A binder for this site on an NlpC/P60 domain-containing protein from Novosphingobium guangzhouense faces a mixed chemical problem. The surface is mostly loops, where positively charged arginines lie among oily side chains, so an 87-residue helical minibinder must accommodate both. All the structures and binding effects described here are computed, and none is measured.

Target sequence: MTAPMTGADLAAAALGLLGTPFRLHGREPGIALDCVGVIEAAFVRAGRAVHLANGYPLRNRAVPDDWLDPARLGMEVVDDALAPGDLLMVRPSPCQLHLALVVCPASVVHAHAGLRRVVRGTLPPEWPRLRHWRIISNPGN

Starting binder: SEEIRKEIKSQVEYFRRRFEEEASNEEGLKKLYKALKSFLEYLAKRDPENREDFEEAIEFLEENGKISHYLGDAIIALDYLEEKLAA

Folding the sequences together gives this model.
């Protein structure tokens, strides 16, 4: 049996997606990804088959209860310093939600619509952080 | 209809090119953003069966917070139009 997936494994997987073209609702790592697609692809690349629902609306004023459940990802809510593999949900505008994977305290990997690809960069500090989740890497200690 | 689908495809290609050309020009982005909204309003009148989809894209473009988001938001709206075209 393989070792449990760690946040470092997830961060490394996300870095493997850099340069993938951006496309709304994109879910194919060799072709195009959106912000949700990056998360799904990173998990699969790190060895955990997950499926994140597609077809979410263009405008997202509230965080839908059934959109993203951290328990299904093997993640838990955290409220501390950023660590590799952490998943952040931020709000770039009143009607938008955005997802990014932390690779180190200073940078994330995310699908950037304006740059038209998956990039490594910083999130604007003025974007409210709505969710911060972390891989449960040692559930039975 | 096929005529409307061809027009959407042609205009999406036009807008993608123009937004890329004006990516660093705030006044250019403002004009193109307004033009894209106007095109969507035209589509809502021209193709009332899909009016709600076009109006959703219009509302999306209107609710953004900063000019720094115009390029990204336009690309998302254009992707949205292409999705509806394929459906």
């Amino acid at each position: 049996m393989t070792a449990p997936m760690t946040g470092a494994d997830l961060a490394a997987a996300a870095l493997g997606l850099l340069g993938t073209p951006f496309r709304l609702h994109g879910r194919e790592p060799g072709i195009a990804l959106d912000c949700v697609g990056v998360i799904e692809a990173a998990f699969v690349r790190a060895g955990r088959a997950v499926h994140l629902a597609n077809g979410y609306p263009l405008r997202n004023r509230a965080v839908p209860d059934d959109w993203l459940d951290p328990a299904r990802l093997g993640m838990e809510v955290v409220d501390d310093a950023l660590a590799p593999g952490d998943l952040l949900m931020v709000r770039p505008s009143p009607c938008q939600l955005h997802l990014a994977l932390v690779v180190c305290p200073a940078s994330v990997v995310h699908a950037h619509a304006g740059l038209r690809r998956v990039v490594r960069g910083t999130l604007p500090p003025e974007w409210p952080r709505l969710r911060h989740w972390r891989i449960i890497s040692n559930p039975g200690n | 209809s096929e005529e409307i689908r061809k027009e959407i495809k042609s205009q999406v290609e036009y807008f993608r090119r123009r937004f890329e050309e004006e990516a660093s020009n705030e006044e250019g982005l403002k004009k193109l953003y307004k033009a894209l909204k106007s095109f969507l309003e035209y589509l809502a009148k021209r193709d009332p069966e899909n009016r709600e989809d076009f109006e959703e894209a219009i509302e999306f473009l209107e609710e953004n917070g900063k000019i720094s988001h115009y390029l990204g938001d336009a690309i998302i709206a254009l992707d949205y139009l292409e999705e509806k075209l394929a459906a």

## Round 1

Binder E20 lies against target R116 in a salt bridge, while binder H69 touches target P92 and W127. Can E20→D + H69→L out-bind the starting design? Yes, it is predicted to, and it becomes the running best.

D20 keeps the salt bridge, and L69 touches only P92. Leucine may suit the nonpolar proline ring, but neither substitution is tested alone.

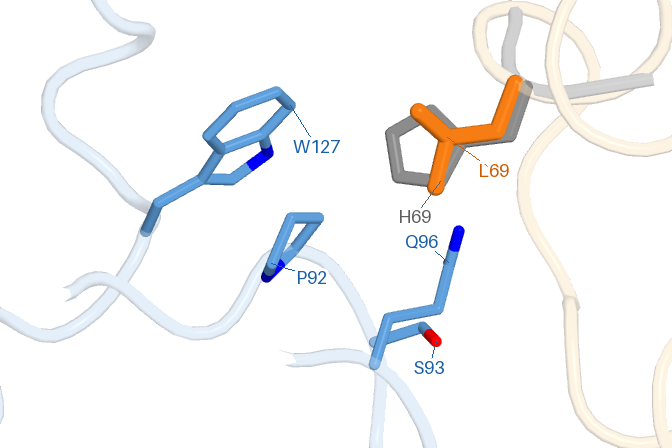
H69→L near target P92, S93, Q96 and W127, with the old side chain gray, the new one orange and the target blue. The close-ups each come from a single predicted structure, whose polar contacts are dashed; the text follows the consensus of the predictions, so the two can differ.

## Round 2

Binder E56 forms a salt bridge with target R59, and binder E63 with both R59 and R61. Is E56→N + E63→K expected to keep, gain or lose binding? It is likely to lose a great deal.

No reliable complex emerges. Removing two acids and setting a lysine beside arginines plausibly turns attraction into repulsion.

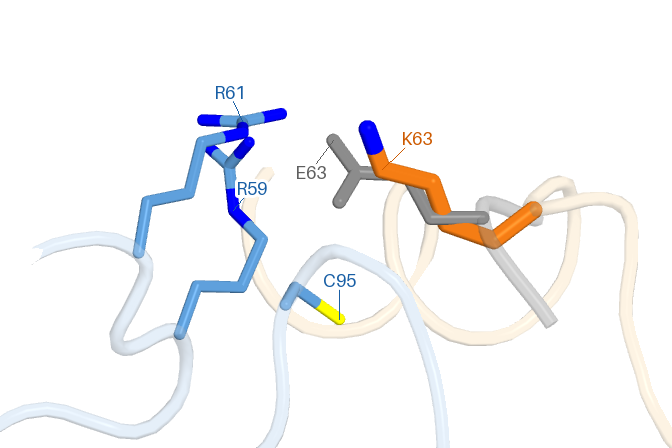
E63→K overlaid on the earlier pose, with target R59, R61 and C95.

## Round 3

Binder E56 also hydrogen-bonds to the backbone of target R59, as binder E83 does to target H25. Is the E56→Q + E83→K variant a weaker or stronger predicted partner? Much weaker, it appears.

Its placement is uncertain. Both substitutions make the binder more positive, which probably suits this arginine-rich site poorly.

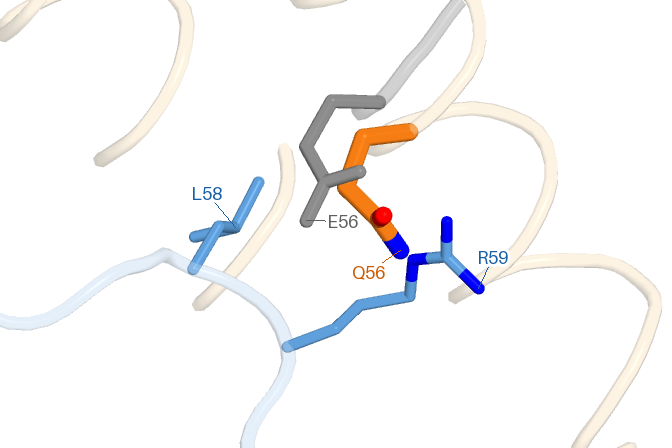
E56→Q overlaid on the earlier pose, with target L58 and R59.

## Round 4

Binder E59 rests against target R59, and binder A87 has no lasting contact. What's the likely effect of E59→L + A87→Q? Predicted binding hardly changes, and neither is kept.

L59 still touches R59, while Q87 stays unengaged. This acid formed no salt bridge, which may be why it is dispensable.

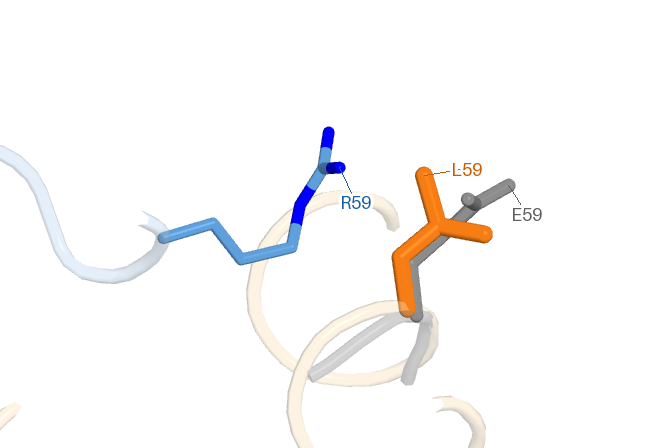
E59→L beside target R59.

## Round 5

Binder F60 touches target L58, R59, C95 and Q96; binder D73 and E83 hydrogen-bond to target Q96 and H25, respectively. True or false: F60→L + D73→I + E83→D would outperform the running best. False, it is predicted to underperform badly.

L60 misses C95, I73 touches Q96 without a hydrogen bond, and D83 swaps H25 for a salt bridge with target R23. The new bridge apparently cannot repay the losses.

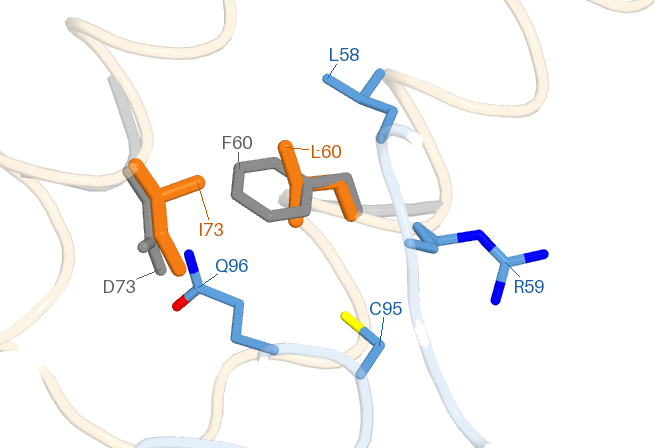
F60→L and D73→I with target L58, R59, C95 and Q96.

## Round 6

Binder D20 pairs with target R116, binder E59 touches target R59, and binder I76 nestles against target F22, L24 and A113. Does D20→W + E59→T + I76→Y enhance predicted binding? No, it sharply reduces it.

No dependable pose is found. Tyrosine may overfill the hydrophobic patch, and tryptophan cannot form a salt bridge.

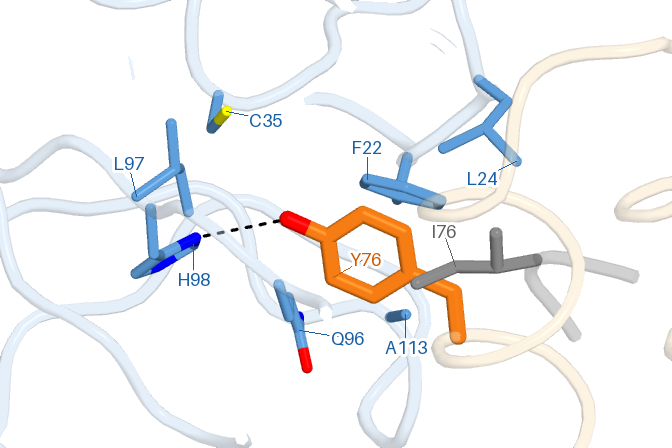
I76→Y among target residues including F22, L24 and A113.

## Round 7

Binder D79 forms a salt bridge with target R23 and a hydrogen bond to the backbone of L24. Binder F60 covers the patch around target C95, and binder E83 meets target H25. Can F60→M + D79→A + E83→L out-bind the running best? No, the prediction falls far short.

The binder has no clear placement, perhaps because an aromatic ring and two polar anchors vanish together.

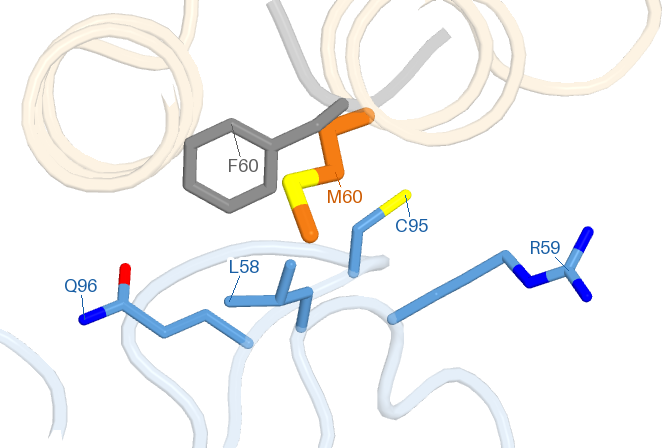
F60→M with target L58, R59, C95 and Q96.

## Round 8

Binder E56 and E63 both pair with target R59, while binder A57 grazes target L58. Is E56→Y + A57→L + E63→D expected to keep, gain or lose binding? It is likely to lose binding.

D63 retains both salt bridges. Y56 hydrogen-bonds to the backbone of target L58 and R59 but lacks the charge, and binder F60 loses target C95 and Q96. Either loss could contribute.

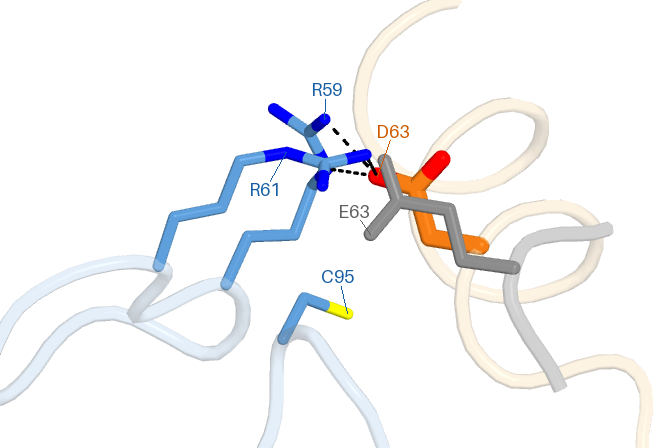
E63→D with target R59, R61 and C95.

## Round 9

Binder K66 skims target P92, binder L71 touches target G114, and binder I75 meets target F22 and R116. Is K66→P + L71→K + I75→V a weaker or stronger predicted partner? Considerably weaker, it appears.

K71 hydrogen-bonds to the G114 backbone and V75 adds target A113, but binder F60 loses target Q96 and binder E63 loses target C95. Proline may distort the binder's loop, or lysine may add unwelcome charge.

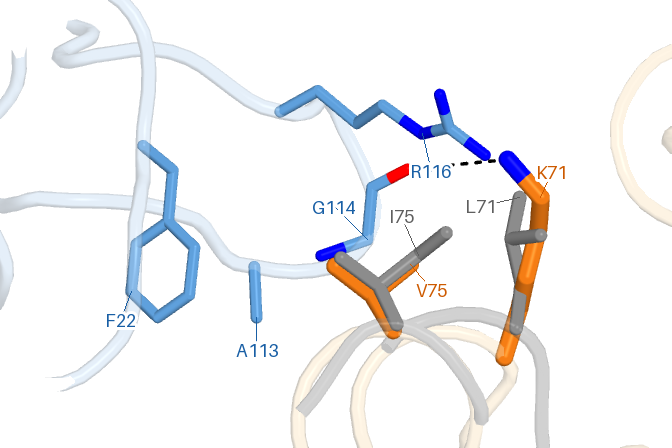
I75→V and L71→K with target F22, A113, G114 and R116.

## Round 10

Binder A57 is just within reach of target L58, and binder D73 hydrogen-bonds to target Q96. What's the likely effect of A57→L + D73→M? A large predicted loss in binding.

L57 settles against L58, and M73 touches Q96 without a hydrogen bond. L57 accompanied a smaller loss in round 8, so suspicion falls on leaving the glutamine's amide without its partner.

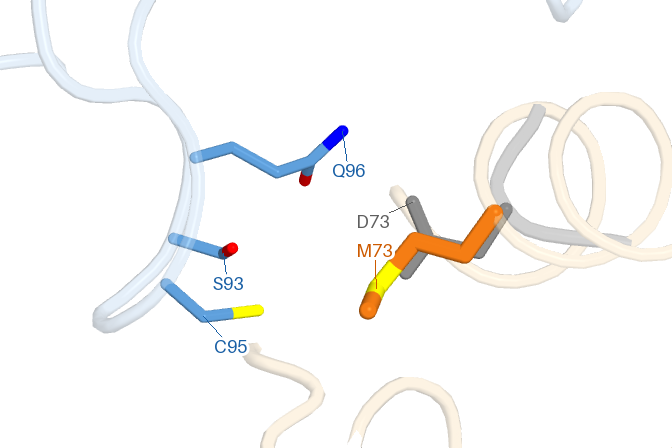
D73→M with target S93, C95 and Q96.

## Round 11

Binder E59 touches target R59; binder N64 brushes target Q96, to which binder D73 hydrogen-bonds. True or false: E59→L + N64→S + D73→N would outperform the running best. True, it is predicted to, and all three carry forward.

L59 stays on R59, S64 lightly meets target S93 and Q96, and N73 keeps the hydrogen bond. Since L59 made little difference in round 4, the other two may matter more. Asparagine can both donate and accept hydrogen bonds, though the contacts hardly explain the gain.

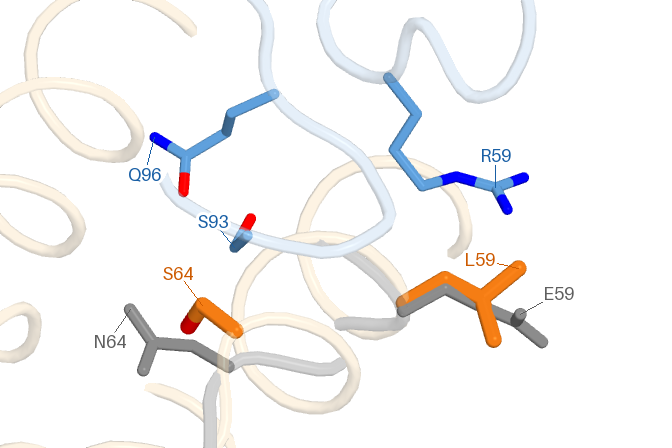
N64→S and E59→L with target R59, S93 and Q96.

## Round 12

Binder F60, S64 and N73 all reach target Q96, by packing, light contact and a hydrogen bond, respectively. Does F60→M + S64→F + N73→L enhance predicted binding? No, it greatly reduces it.

The complex cannot be modelled with confidence. Crowding at 64, the lost ring and the lost polar partner are all possible causes.

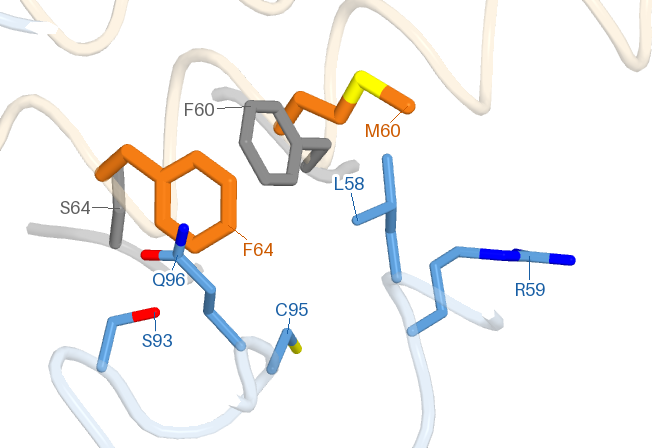
F60→M and S64→F with target L58, R59, S93, C95 and Q96.

## Round 13

Binder F60 and Y80 share target L58, with Y80 also reaching target L24; binder L71 touches target G114. Can F60→L + L71→F + Y80→H out-bind the running best? No, it falls short in the prediction.

F71 adds target R116, but L60 retains only Q96 and H80 only L58. Binder E56 also loses its packing and backbone hydrogen bond, suggesting that the large aromatics help seat their neighbors.

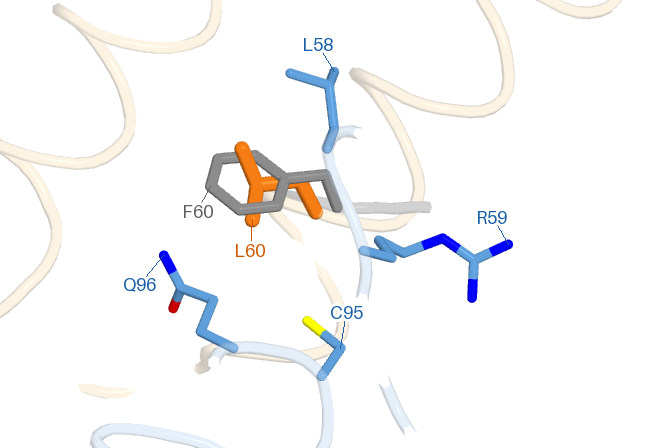
F60→L with target L58, R59, C95 and Q96.

## Round 14

Binder R16 sits near the like charges of target R23 and R116. Binder E82 pairs with R23, and binder E83 with target H25. Is R16→W + E82→D + E83→S expected to keep, gain or lose binding? A heavy loss is likely.

W16 lies against R116, but D82 scarcely reaches R23 and S83 has no stable partner. Shorter side chains seem to cost more than any relief from repulsion returns.

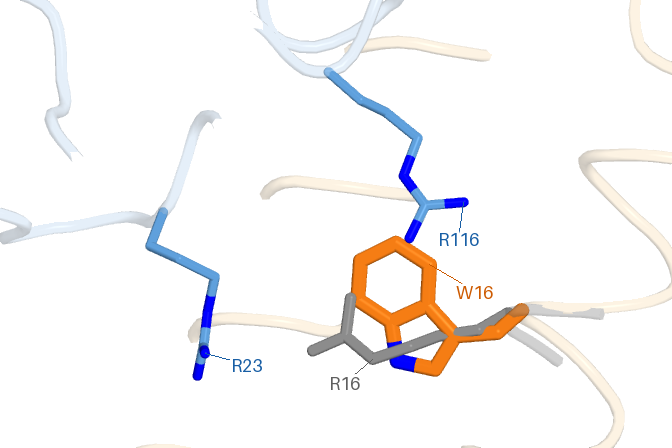
R16→W with target R23 and R116.

## Round 15

Binder L59 touches target R59, while binder F60 spans target L58, R59, C95 and Q96. Is L59→Q + F60→W a weaker or stronger predicted partner? Weaker, it appears.

Both keep the same partners, so contacts do not explain it. Position 59 was tolerant earlier, hinting that tryptophan fits less well than phenylalanine.

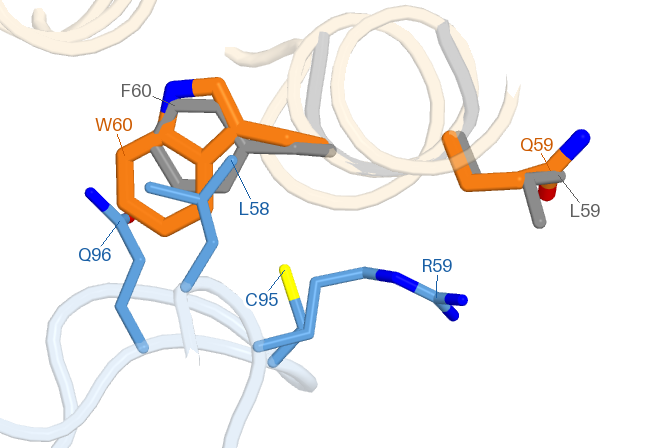
F60→W and L59→Q with target L58, R59, C95 and Q96.

## Round 16

Binder E63 bridges target R59 and R61, and binder I76 sits against target F22, L24 and A113. What's the likely effect of E63→Q + I76→L? A steep fall in predicted binding.

The binder shifts pose, leaving Q63 near target A8 and L76 on target L15. Charge at 63, side-chain shape at 76, or both may hold the original placement.

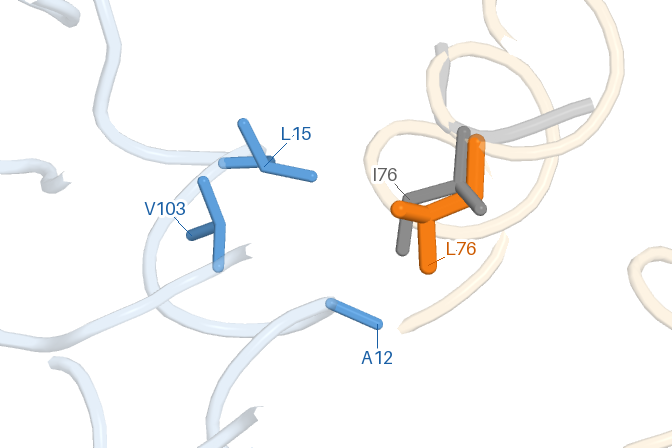
I76→L with the designs superimposed, showing target A12, L15 and V103.

## Round 17

Binder L59 touches target R59, and binder L71 touches target G114. True or false: L59→E + L71→F would outperform the running best. False, it is expected to underperform.

The partners are unchanged and offer no explanation. Glutamate and leucine were comparable at 59 earlier, so the ring at 71 is the likelier burden.

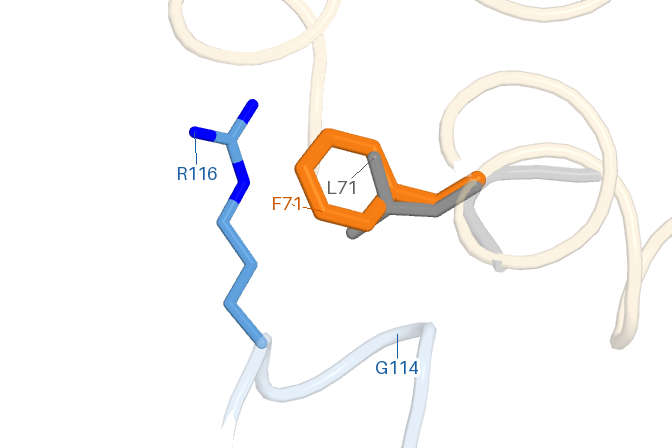
L71→F with target G114 and R116.

## Round 18

Binder A57 grazes target L58, and binder N73 hydrogen-bonds to target Q96. Does A57→F + N73→T enhance predicted binding? No, it reduces it drastically.

No trustworthy pose results. Phenylalanine may be too bulky, and threonine, although polar, may lack the reach to meet Q96.

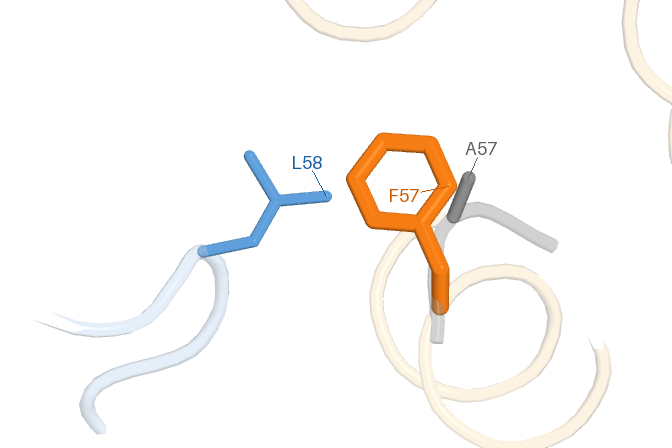
A57→F overlaid on the earlier pose, with target L58.

## Round 19

Binder D20 pairs with target R116, binder E63 with target R59 and R61, and binder L71 touches target G114. Can D20→K + E63→A + L71→M out-bind the running best? No, it is predicted to fall far short.

The pose changes, with K20 and A63 unengaged and M71 on target G16. Losing salt bridges on two helices plausibly unmoors the binder.

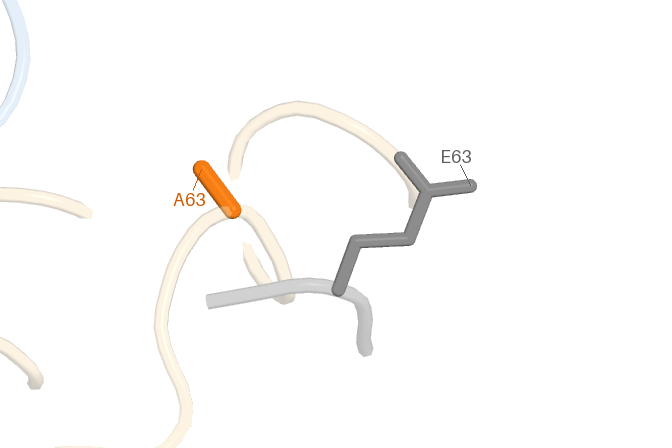
E63→A with the designs superimposed and no target residue near enough to draw.

## What this target wants

The best design comes from round 11 and carries E20→D + E59→L + N64→S + H69→L + D73→N. Its interface is confidently modelled, and its predicted binding is far better than that of the start.

Final binder: SEEIRKEIKSQVEYFRRRFDEEASNEEGLKKLYKALKSFLEYLAKRDPENREDFEEAILFLEESGKISLYLGNAIIALDYLEEKLAA

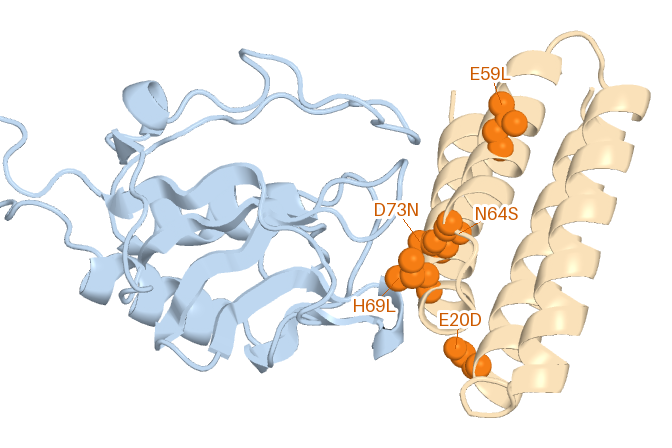
The final complex, with the target pale blue, the binder pale orange and substituted side chains as orange spheres.

The predictions favor acids facing the target's arginines: binder D20 for R116, E56 and E63 for R59 and R61, and D79 and E82 for R23. Binder E83 supplies a partner for target H25. Between these, they favor binder F60 across the L58 and C95 patch, I75 and I76 over target F22, Y80 against target L24 and L58, and leucines at 69 and 71. Target Q96 appears to want asparagine or aspartate at binder position 73, with small S64 nearby. Binder position 59 is more forgiving.

Because substitutions came in groups, these preferences are inferences. The predictions argue against neutralizing or reversing the paired acids, putting hydrophobic residues at 73, resizing F60, or adding bulk at 57, 71 or 76.